Side-chain changes in an antibody Fv directed at a Lar family restriction alleviation protein

The binder covers a surface of the target, a Lar family restriction alleviation protein, that is made up of a polar helix end, the hydrophobic loop after it, a nearby arginine and part of a helix near the C-terminus.

Target sequence: MTDEKAIEKMVYDQQQGWPLCPRCGERMPDKLTHGALSRHAKGVYICEACGTDEALRDWAGNVKPLSDWVLVRVYNGDLRR

Starting Fv: VH: QVQLQESGPGLVKPSETLSLTCTVSGFSVSEYDVHWVRQAPGKGLEWLGVIHKDGDKEYNTPFTSRLTISVDTSKNQFSLKLSSVTAADTAVYYCARADRMTLAHWGQGTLVTVSS VL: EIVLTQSPDFQSVTPKEKVTITCRASQSVLGLLHWYQQKPDQSPKLLIKHADELASGIPSRFSGSGSGTDFTLTINSLEAEDAATYYCQQFIITPWTFGQGTKLEIK

Backbone model:
């Protein structure tokens, strides 16, 4: 699926109660707004650790592609890769 | 306050279409995903499909050619149709509302027997 | 499709004993697993959500644990009213699937 469709689905799933960080798979805070807003997936919340990693990777010029995000791998049926 | 109730004929002949209605109260059909689950007598639970609050639908693989799930917003009702039934489709049929991806509210179920 | 395999299929237990039921997934479901209780002629009732969170109104003798592929439901001190069939259910991907069930009876 395209990045745009994956982002739309992540926003929907978070609204529906998906309880895990879509980037790393760790538990999200009870309130989504207590996490971090992703710089690379518009409207998607991620955990604080992933927010920090995004900032560090942006600084280093090494953005994590959406295809490596846990929830995108779930959507594509590939948790092992 | 939140209630779901399945209704329909209890007996359906082989090769015909099973048709059920889920009447809900305490919420609008456009606010939550609703799932259908069935249970053959003495057997486990089998997920049939979901209609999402945005109208999108997903069906379990064995049922994609025979199953139709729909909603009537004016009647606050969900519907299930299963065509070409056999004795293997004899089961108690449930509708259930998902709250945050959790099936917390179930109807009482309705038994449908497929028999000549 | 993710297959959930419960163990045991059936257990006859004495009141006040500790009961453990397991659920194994054919692939990781992370922590996205629920437990349901179903008594004869009744609808399933939500018992544990997200592997380890007690549902509203459920007695504290029930608890859940696990992540990835291996999950456990525990009843610390069994009561007569706990005689039922228990199902695990994954919600990580559609089709959502249930375990085959574990029936508990009272001796």
């Amino acid at each position: 699926m395209t990045d745009e469709k994956a982002i739309e689905k992540m926003v929907y799933d978070q609204q529906q109660g998906w309880p895990l960080c879509p980037r790393c798979g760790e538990r999200m805070p009870d309130k989504l707004t207590h996490g971090a807003l992703s710089r690379h997936a518009k409207g998607v919340y991620i955990c604080e650790a992933c927010g920090t990693d995004e900032a560090l990777r942006d600084w280093a010029g090494n953005v994590k592609p959406l295809s490596d995000w846990v929830l995108v791998r779930v959507y594509n049926g590939d948790l092992r890769r | 306050q939140v209630q779901l109730q399945e209704s329909g004929p209890g007996l359906v002949k082989p090769s015909e279409t099973l048709s059920l209605t889920c009447t809900v109260s305490g919420f609008s059909v456009s606010e939550y995903d609703v799932h259908w689950v069935r249970q053959a007598p003495g057997k486990g639970l089998e997920w049939l499909g979901v209609i999402h609050k945005d109208g999108d639908k997903e069906y379990n693989t064995p049922f994609t050619s025979r199953l139709t799930i729909s909603v009537d917003t004016s009647k606050n009702q969900f519907s299930l149709k299963l065509s070409s039934v056999t004795a293997a489709d004899t089961a108690v049929y449930y509708c259930a509302r998902a709250d945050r991806m959790t099936l917390a509210h179930w109807g009482q179920g309705t038994l449908v027997t497929v028999s000549s | 499709e993710i297959v959930l395999t419960q163990s045991p299929d059936f257990q006859s237990v004495t009141p006040k004993e500790k009961v453990t039921i397991t659920c194994r997934a054919s692939q990781s479901v992370l922590g996205l697993l629920h437990w349901y209780q179903q008594k004869p002629d009744q609808s399933p009732k939500l018992l544990i959500k997200h592997a380890d969170e007690l549902a509203s109104g459920i007695p504290s003798r029930f608890s859940g644990s696990g992540s990835g592929t291996d999950f456990t439901l525990t009843i610390n001190s069994l009561e007569a009213e706990d005689a039922a069939t228990y199902y695990c259910q994954q919600f990580i991907i559609t089709p959502w699937t249930f375990g085959q069930g574990t029936k508990l009876e009272i001796k």

Numbering is sequential along each chain. Binder residues carry the prefix VH or VL, and residues without a prefix belong to the target. At the start, VH lies against Y12, Q16, G17 and W18, while VL covers W18, P19, L20, R27 and V74. All structures and effects described here come from computation, not experiment. Each trial modifies the incumbent, the best design so far, and is compared with it.

(1) Carrying VH A98L, the binder is predicted to attach more firmly. The alanine in CDR-H3 has no steady target contact, whereas leucine just reaches Q16. VH D33 gains packing on Y12, VH K53 trades its hydrogen bond to Q16 for a backbone hydrogen bond with Y12, and VH R100 eases away from G17. The benefit may therefore come from a resettling of neighbouring loops. This variant becomes the incumbent.

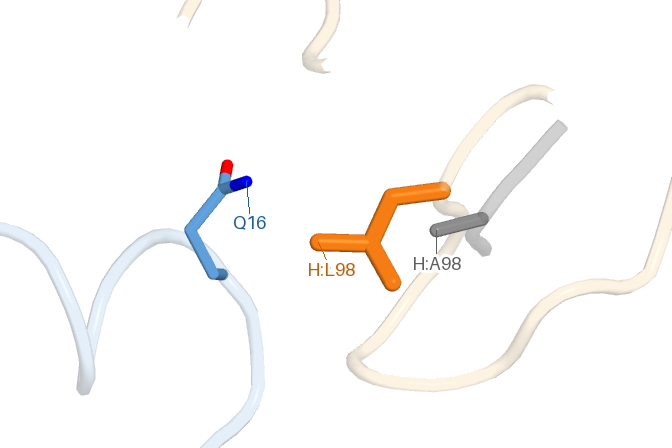
VH A98L beside Q16, with the old side chain in gray, the new one in orange and the target in blue. Here and below, any dashes link polar atoms that lie close in one sampled model; the text goes by what most predictions agree on, which may be fewer bonds.

(2) For the variant combining VL L32H and VL I92L, predicted affinity declines sharply. In the incumbent, VL L32 rests against W18, P19 and L20, and VL I92 against V74 and L79. The variant cannot be placed reliably, so its contacts are unknown. A polar histidine may suit the hydrophobic loop poorly, but this trial alone does not separate the changes. Neither is kept.

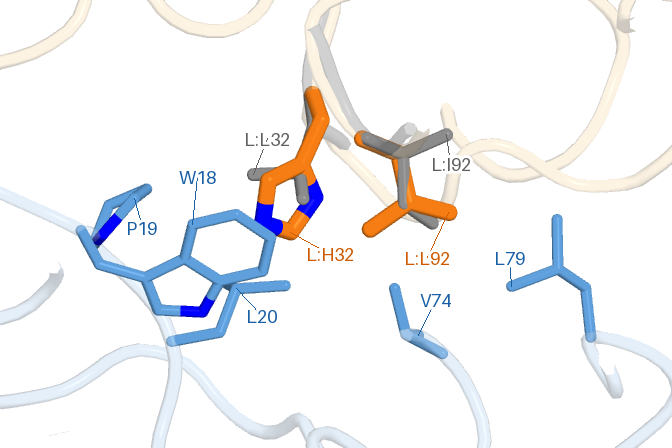
VL L32H and VL I92L laid onto the earlier design's pose, with W18, P19, L20, V74 and L79.

(3) After VH D33K, the binder shows a large loss in computed affinity. The CDR-H1 aspartate hydrogen-bonds to Y12 and Q16 and packs against Y12, while the lysine variant yields no dependable binding arrangement. A long, positive side chain presumably cannot replace a short hydrogen-bond acceptor here. The aspartate stays.

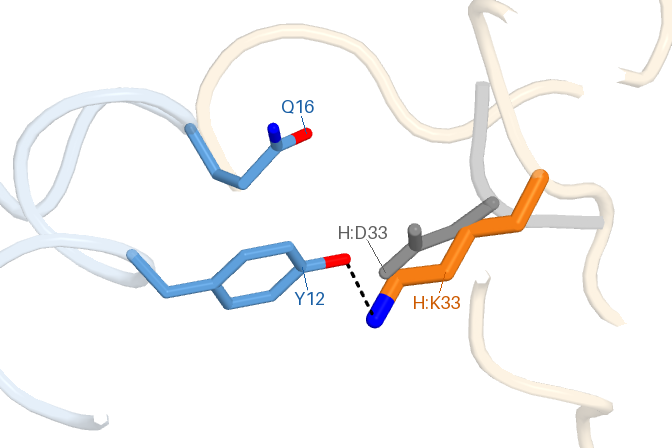
VH D33K with Y12 and Q16.

(4) Applied to the incumbent, VL I92Y is predicted to disfavor binding strongly. Tyrosine in CDR-L3 meets V74 and L79 just as isoleucine does, but VH D33 loses its bond to Q16 and VH M101 gains contact with D13. The bulky ring may shift the Fv enough to disturb the VH side of the interface. The change is dropped.

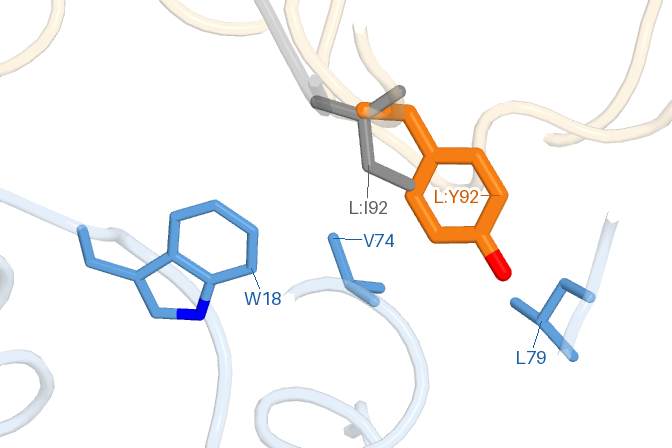
VL I92Y with W18, V74 and L79.

(5) Carrying VL I92L alone, the binder is expected to attach with about equal firmness. Leucine keeps V74 and exchanges L79 for W18, apparently an even trade of hydrophobic contacts. This points to the histidine as the likely source of the loss in trial 2. The incumbent stands.

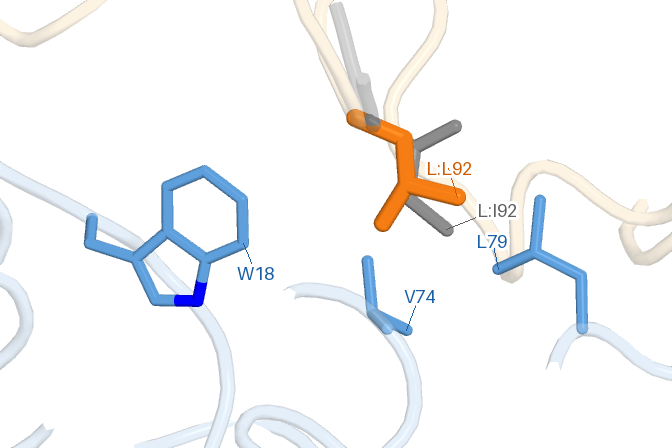
VL I92L with W18, V74 and L79.

(6) For the VH H52N variant, modelled affinity holds steady. The CDR-H2 histidine only grazes Y12, and asparagine sits against it more closely. The closer contact brings no evident advantage, and histidine is retained.

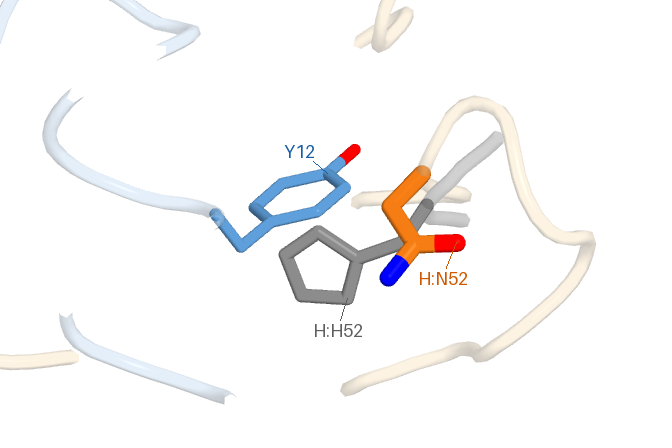
VH H52N beside Y12.

(7) After VH K53D, the binder shows a predicted loss in affinity relative to the incumbent. Lysine provides packing and a backbone hydrogen bond with Y12. Aspartate hydrogen-bonds to Y12 without the packing, and VH D33 loses both its packing on Y12 and its bond to Q16. A second carboxylate near VH D33 may unsettle that residue. Lysine stays.

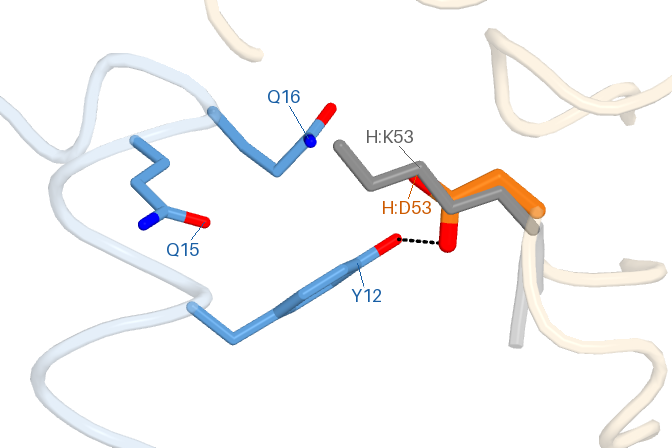
VH K53D with Y12, Q15 and Q16.

(8) Applied to the incumbent, VH R100Q is computed to be binding-neutral. The CDR-H3 arginine skims Q14, Q15, Q16 and G17, and glutamine skims only the last two. Neither these marginal contacts nor the positive charge seems to matter much. The change is not adopted.

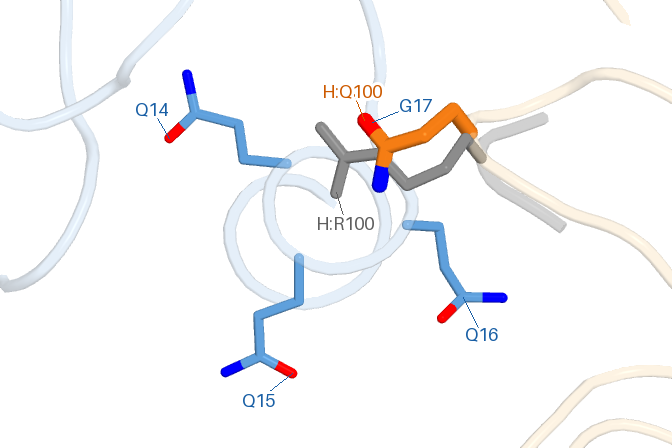
VH R100Q with Q14, Q15, Q16 and G17.

(9) Carrying VL S28R and VL F91L, the binder is predicted to attach far less firmly. Arginine packs against L79, which serine hardly reaches, but VL L91 gives up the phenylalanine's contact with P19 and only brushes W18. VL I92 gains W18, while Y12 loses its packing with VH D33 and its backbone hydrogen bond with VH K53. Aromatic rings pack well on proline, so losing the ring is a plausible cause, although neither change is tested alone. Both are discarded.

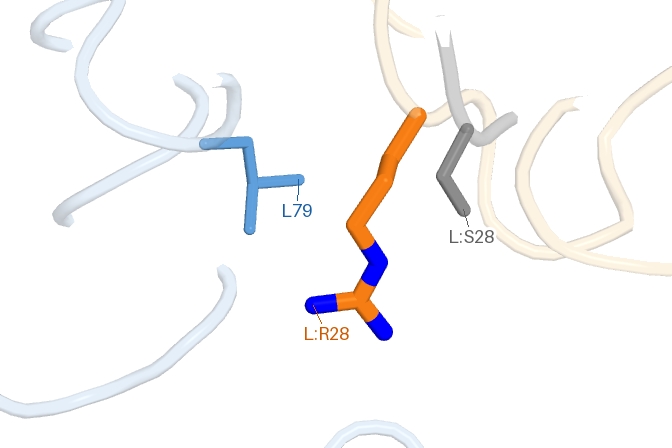
VL S28R beside L79.

(10) For the VL Q27I variant, predicted affinity is essentially unchanged. Isoleucine in CDR-L1 turns a glancing contact with L79 into packing. L79 lies near the target's C-terminus, where added hydrophobic contact may be worth little. The incumbent stands.

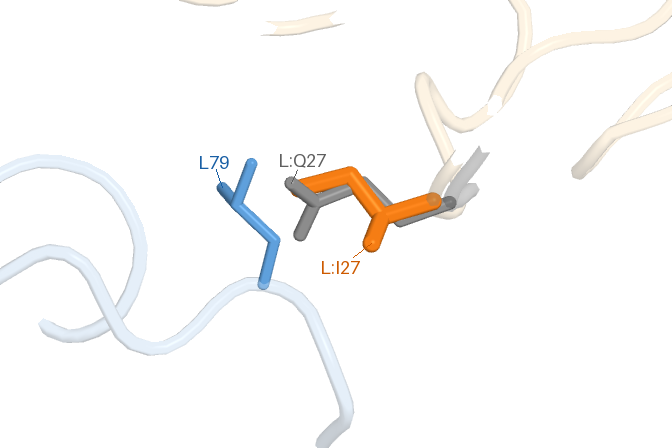
VL Q27I beside L79.

(11) After VL L32A, the binder shows a gain in computed affinity over the incumbent. Leucine lies against W18, P19 and L20, whereas alanine scarcely reaches L20. However, VL F91 and VL I92 both gain packing on W18, and VL L30 gains V70. The smaller side chain probably lets its neighbours settle closer to the target. This variant becomes the incumbent.

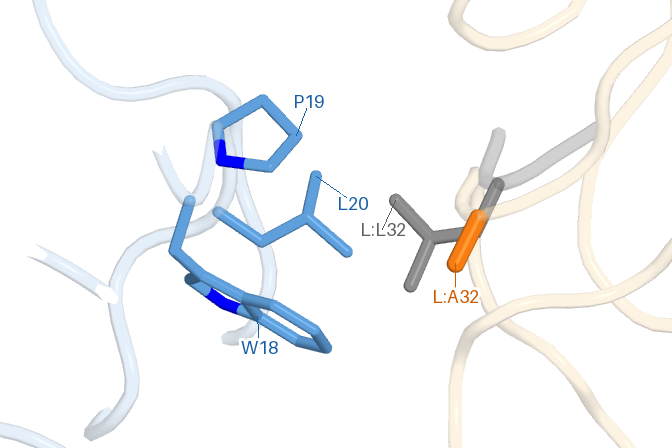
VL L32A with W18, P19 and L20.

(12) Applied to the new incumbent, VL I92L is predicted to be binding-neutral. Both isomers pack against W18 and V74, which suggests that this patch accepts either shape of medium aliphatic side chain. Isoleucine is retained.

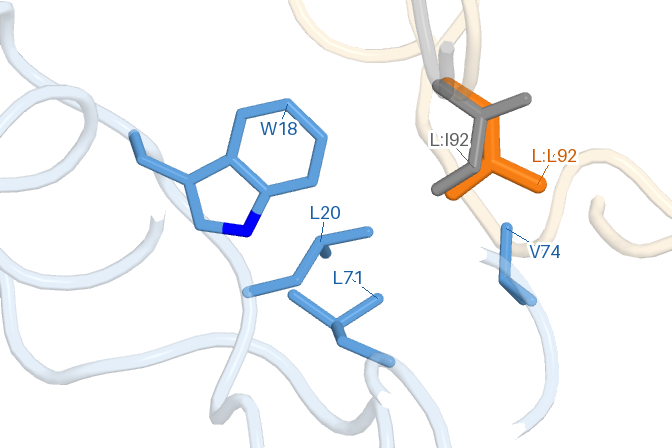
VL I92L with W18, L20, L71 and V74.

(13) Carrying VH D54I and VL L30E, the binder is expected to attach about as firmly as the incumbent. VH I54 packs against Y12, which the aspartate only grazes, and VL E30 keeps V70 but loses L20. A gain and a loss may cancel, or both changes may be minor. Neither is carried forward.

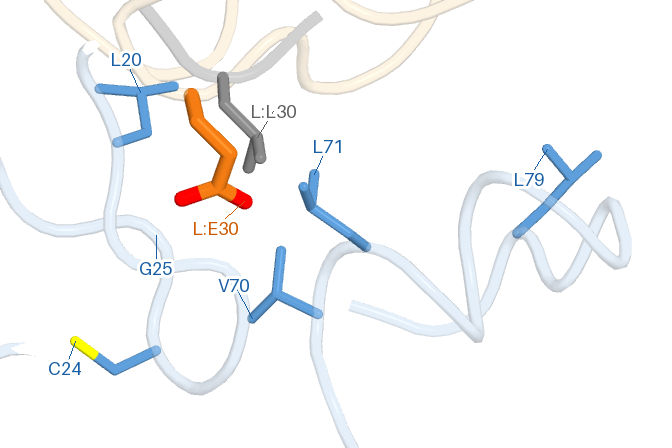
VL L30E with L20, V70 and surrounding target residues.

(14) For the variant combining VL G31S and VL I92L, predicted affinity improves. Serine keeps the glycine's light contact with L20 and adds one with R27, leucine keeps W18 and V74, and VL H50 gains packing on L20. Because VL I92L alone is neutral on the same incumbent, the serine probably supplies the gain, alone or together with the leucine, perhaps by steadying the region around VL H50. Both changes enter the incumbent.

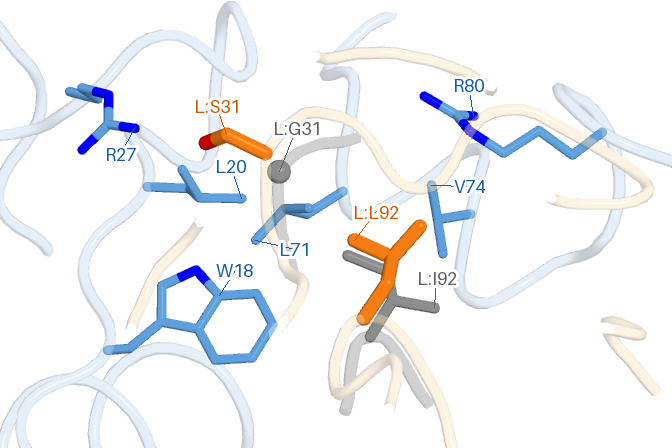
VL G31S and VL I92L with W18, L20, R27, L71, V74 and R80.

(15) After VH K53E, the binder shows a loss in modelled affinity. Glutamate preserves both of the lysine's contacts with Y12 and adds a hydrogen bond to Q16. Yet VH D33 loses its own bond to Q16, and VL H50 loses its packing on L20 and a hydrogen bond to R27. As in trial 7, an acid here appears to interfere with VH D33. The change is dropped.

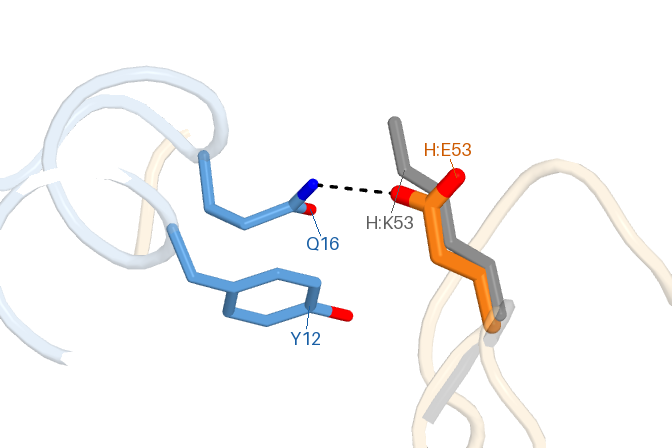
VH K53E with Y12 and Q16.

(16) Applied to the incumbent, VL D52K is predicted to disfavor binding. The CDR-L2 aspartate forms a salt bridge with R27, whereas lysine finds no lasting partner, and the backbone hydrogen bond between VL H50 and R27 also disappears. Replacing an attractive charge pair with like charges is the likely cause. The aspartate stays.

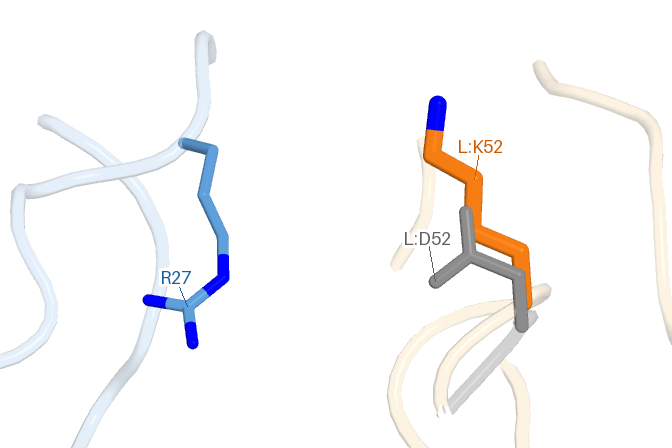
VL D52K beside R27.

(17) Carrying VH R100N, the binder is computed to attach with about equal firmness. Arginine and asparagine each make only slight contact with Q16 and G17, consistent with the tolerance seen in trial 8. The incumbent stands.

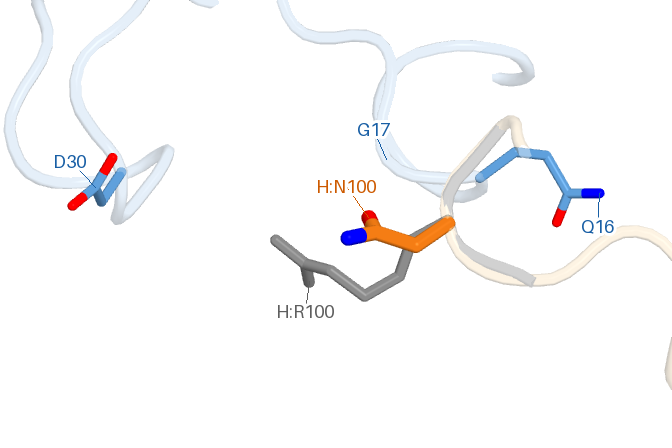
VH R100N with Q16, G17 and D30.

The best design overall is that of trial 14, which carries VH A98L, VL G31S, VL L32A and VL I92L. It is predicted to bind far better than the starting Fv, and its interface is modelled with confidence.

Final Fv: VH: QVQLQESGPGLVKPSETLSLTCTVSGFSVSEYDVHWVRQAPGKGLEWLGVIHKDGDKEYNTPFTSRLTISVDTSKNQFSLKLSSVTAADTAVYYCARLDRMTLAHWGQGTLVTVSS VL: EIVLTQSPDFQSVTPKEKVTITCRASQSVLSALHWYQQKPDQSPKLLIKHADELASGIPSRFSGSGSGTDFTLTINSLEAEDAATYYCQQFLITPWTFGQGTKLEIK

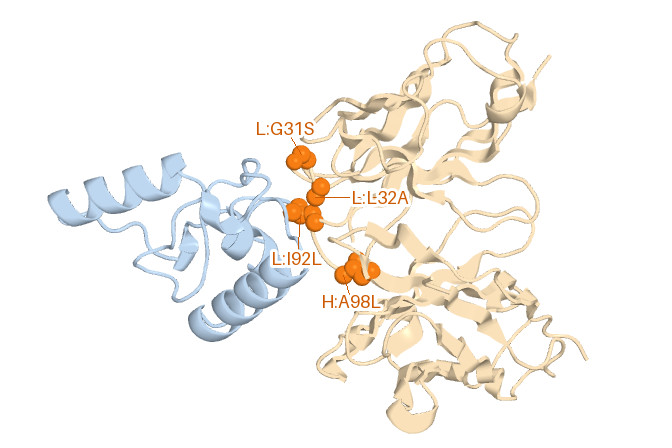
The final complex, with the target in pale blue, the binder in pale orange and side chains that differ from the start as orange spheres.

At the polar helix end, the predictions favor a short acceptor, VH D33, bonded to both Y12 and Q16, with VH K53 packed against Y12. VH M101, never varied, pairs its backbone with that of Q16 and covers G17 and W18. Leucine is preferred to alanine at VH 98, while VH 52 and VH 100 tolerate the polar replacements tried.

Over the hydrophobic patch, the predictions favor a small residue at VL 32, serine at VL 31 (tested only alongside VL L92), and leucine or isoleucine at VL 92 against W18 and V74. The aromatic VL F91 on W18 and P19 is probably worth preserving. R27 is best met by negative charge: in the final model it forms salt bridges with VL D52 and VL E53, as well as hydrogen bonds with VL H50.

The predictions argue against lysine at VH 33 or VL 52, acids at VH 53, a bulky ring at VL 92 and, probably, histidine at VL 32. They favor side chains that let the central contacts form together over those that merely add contact at the rim.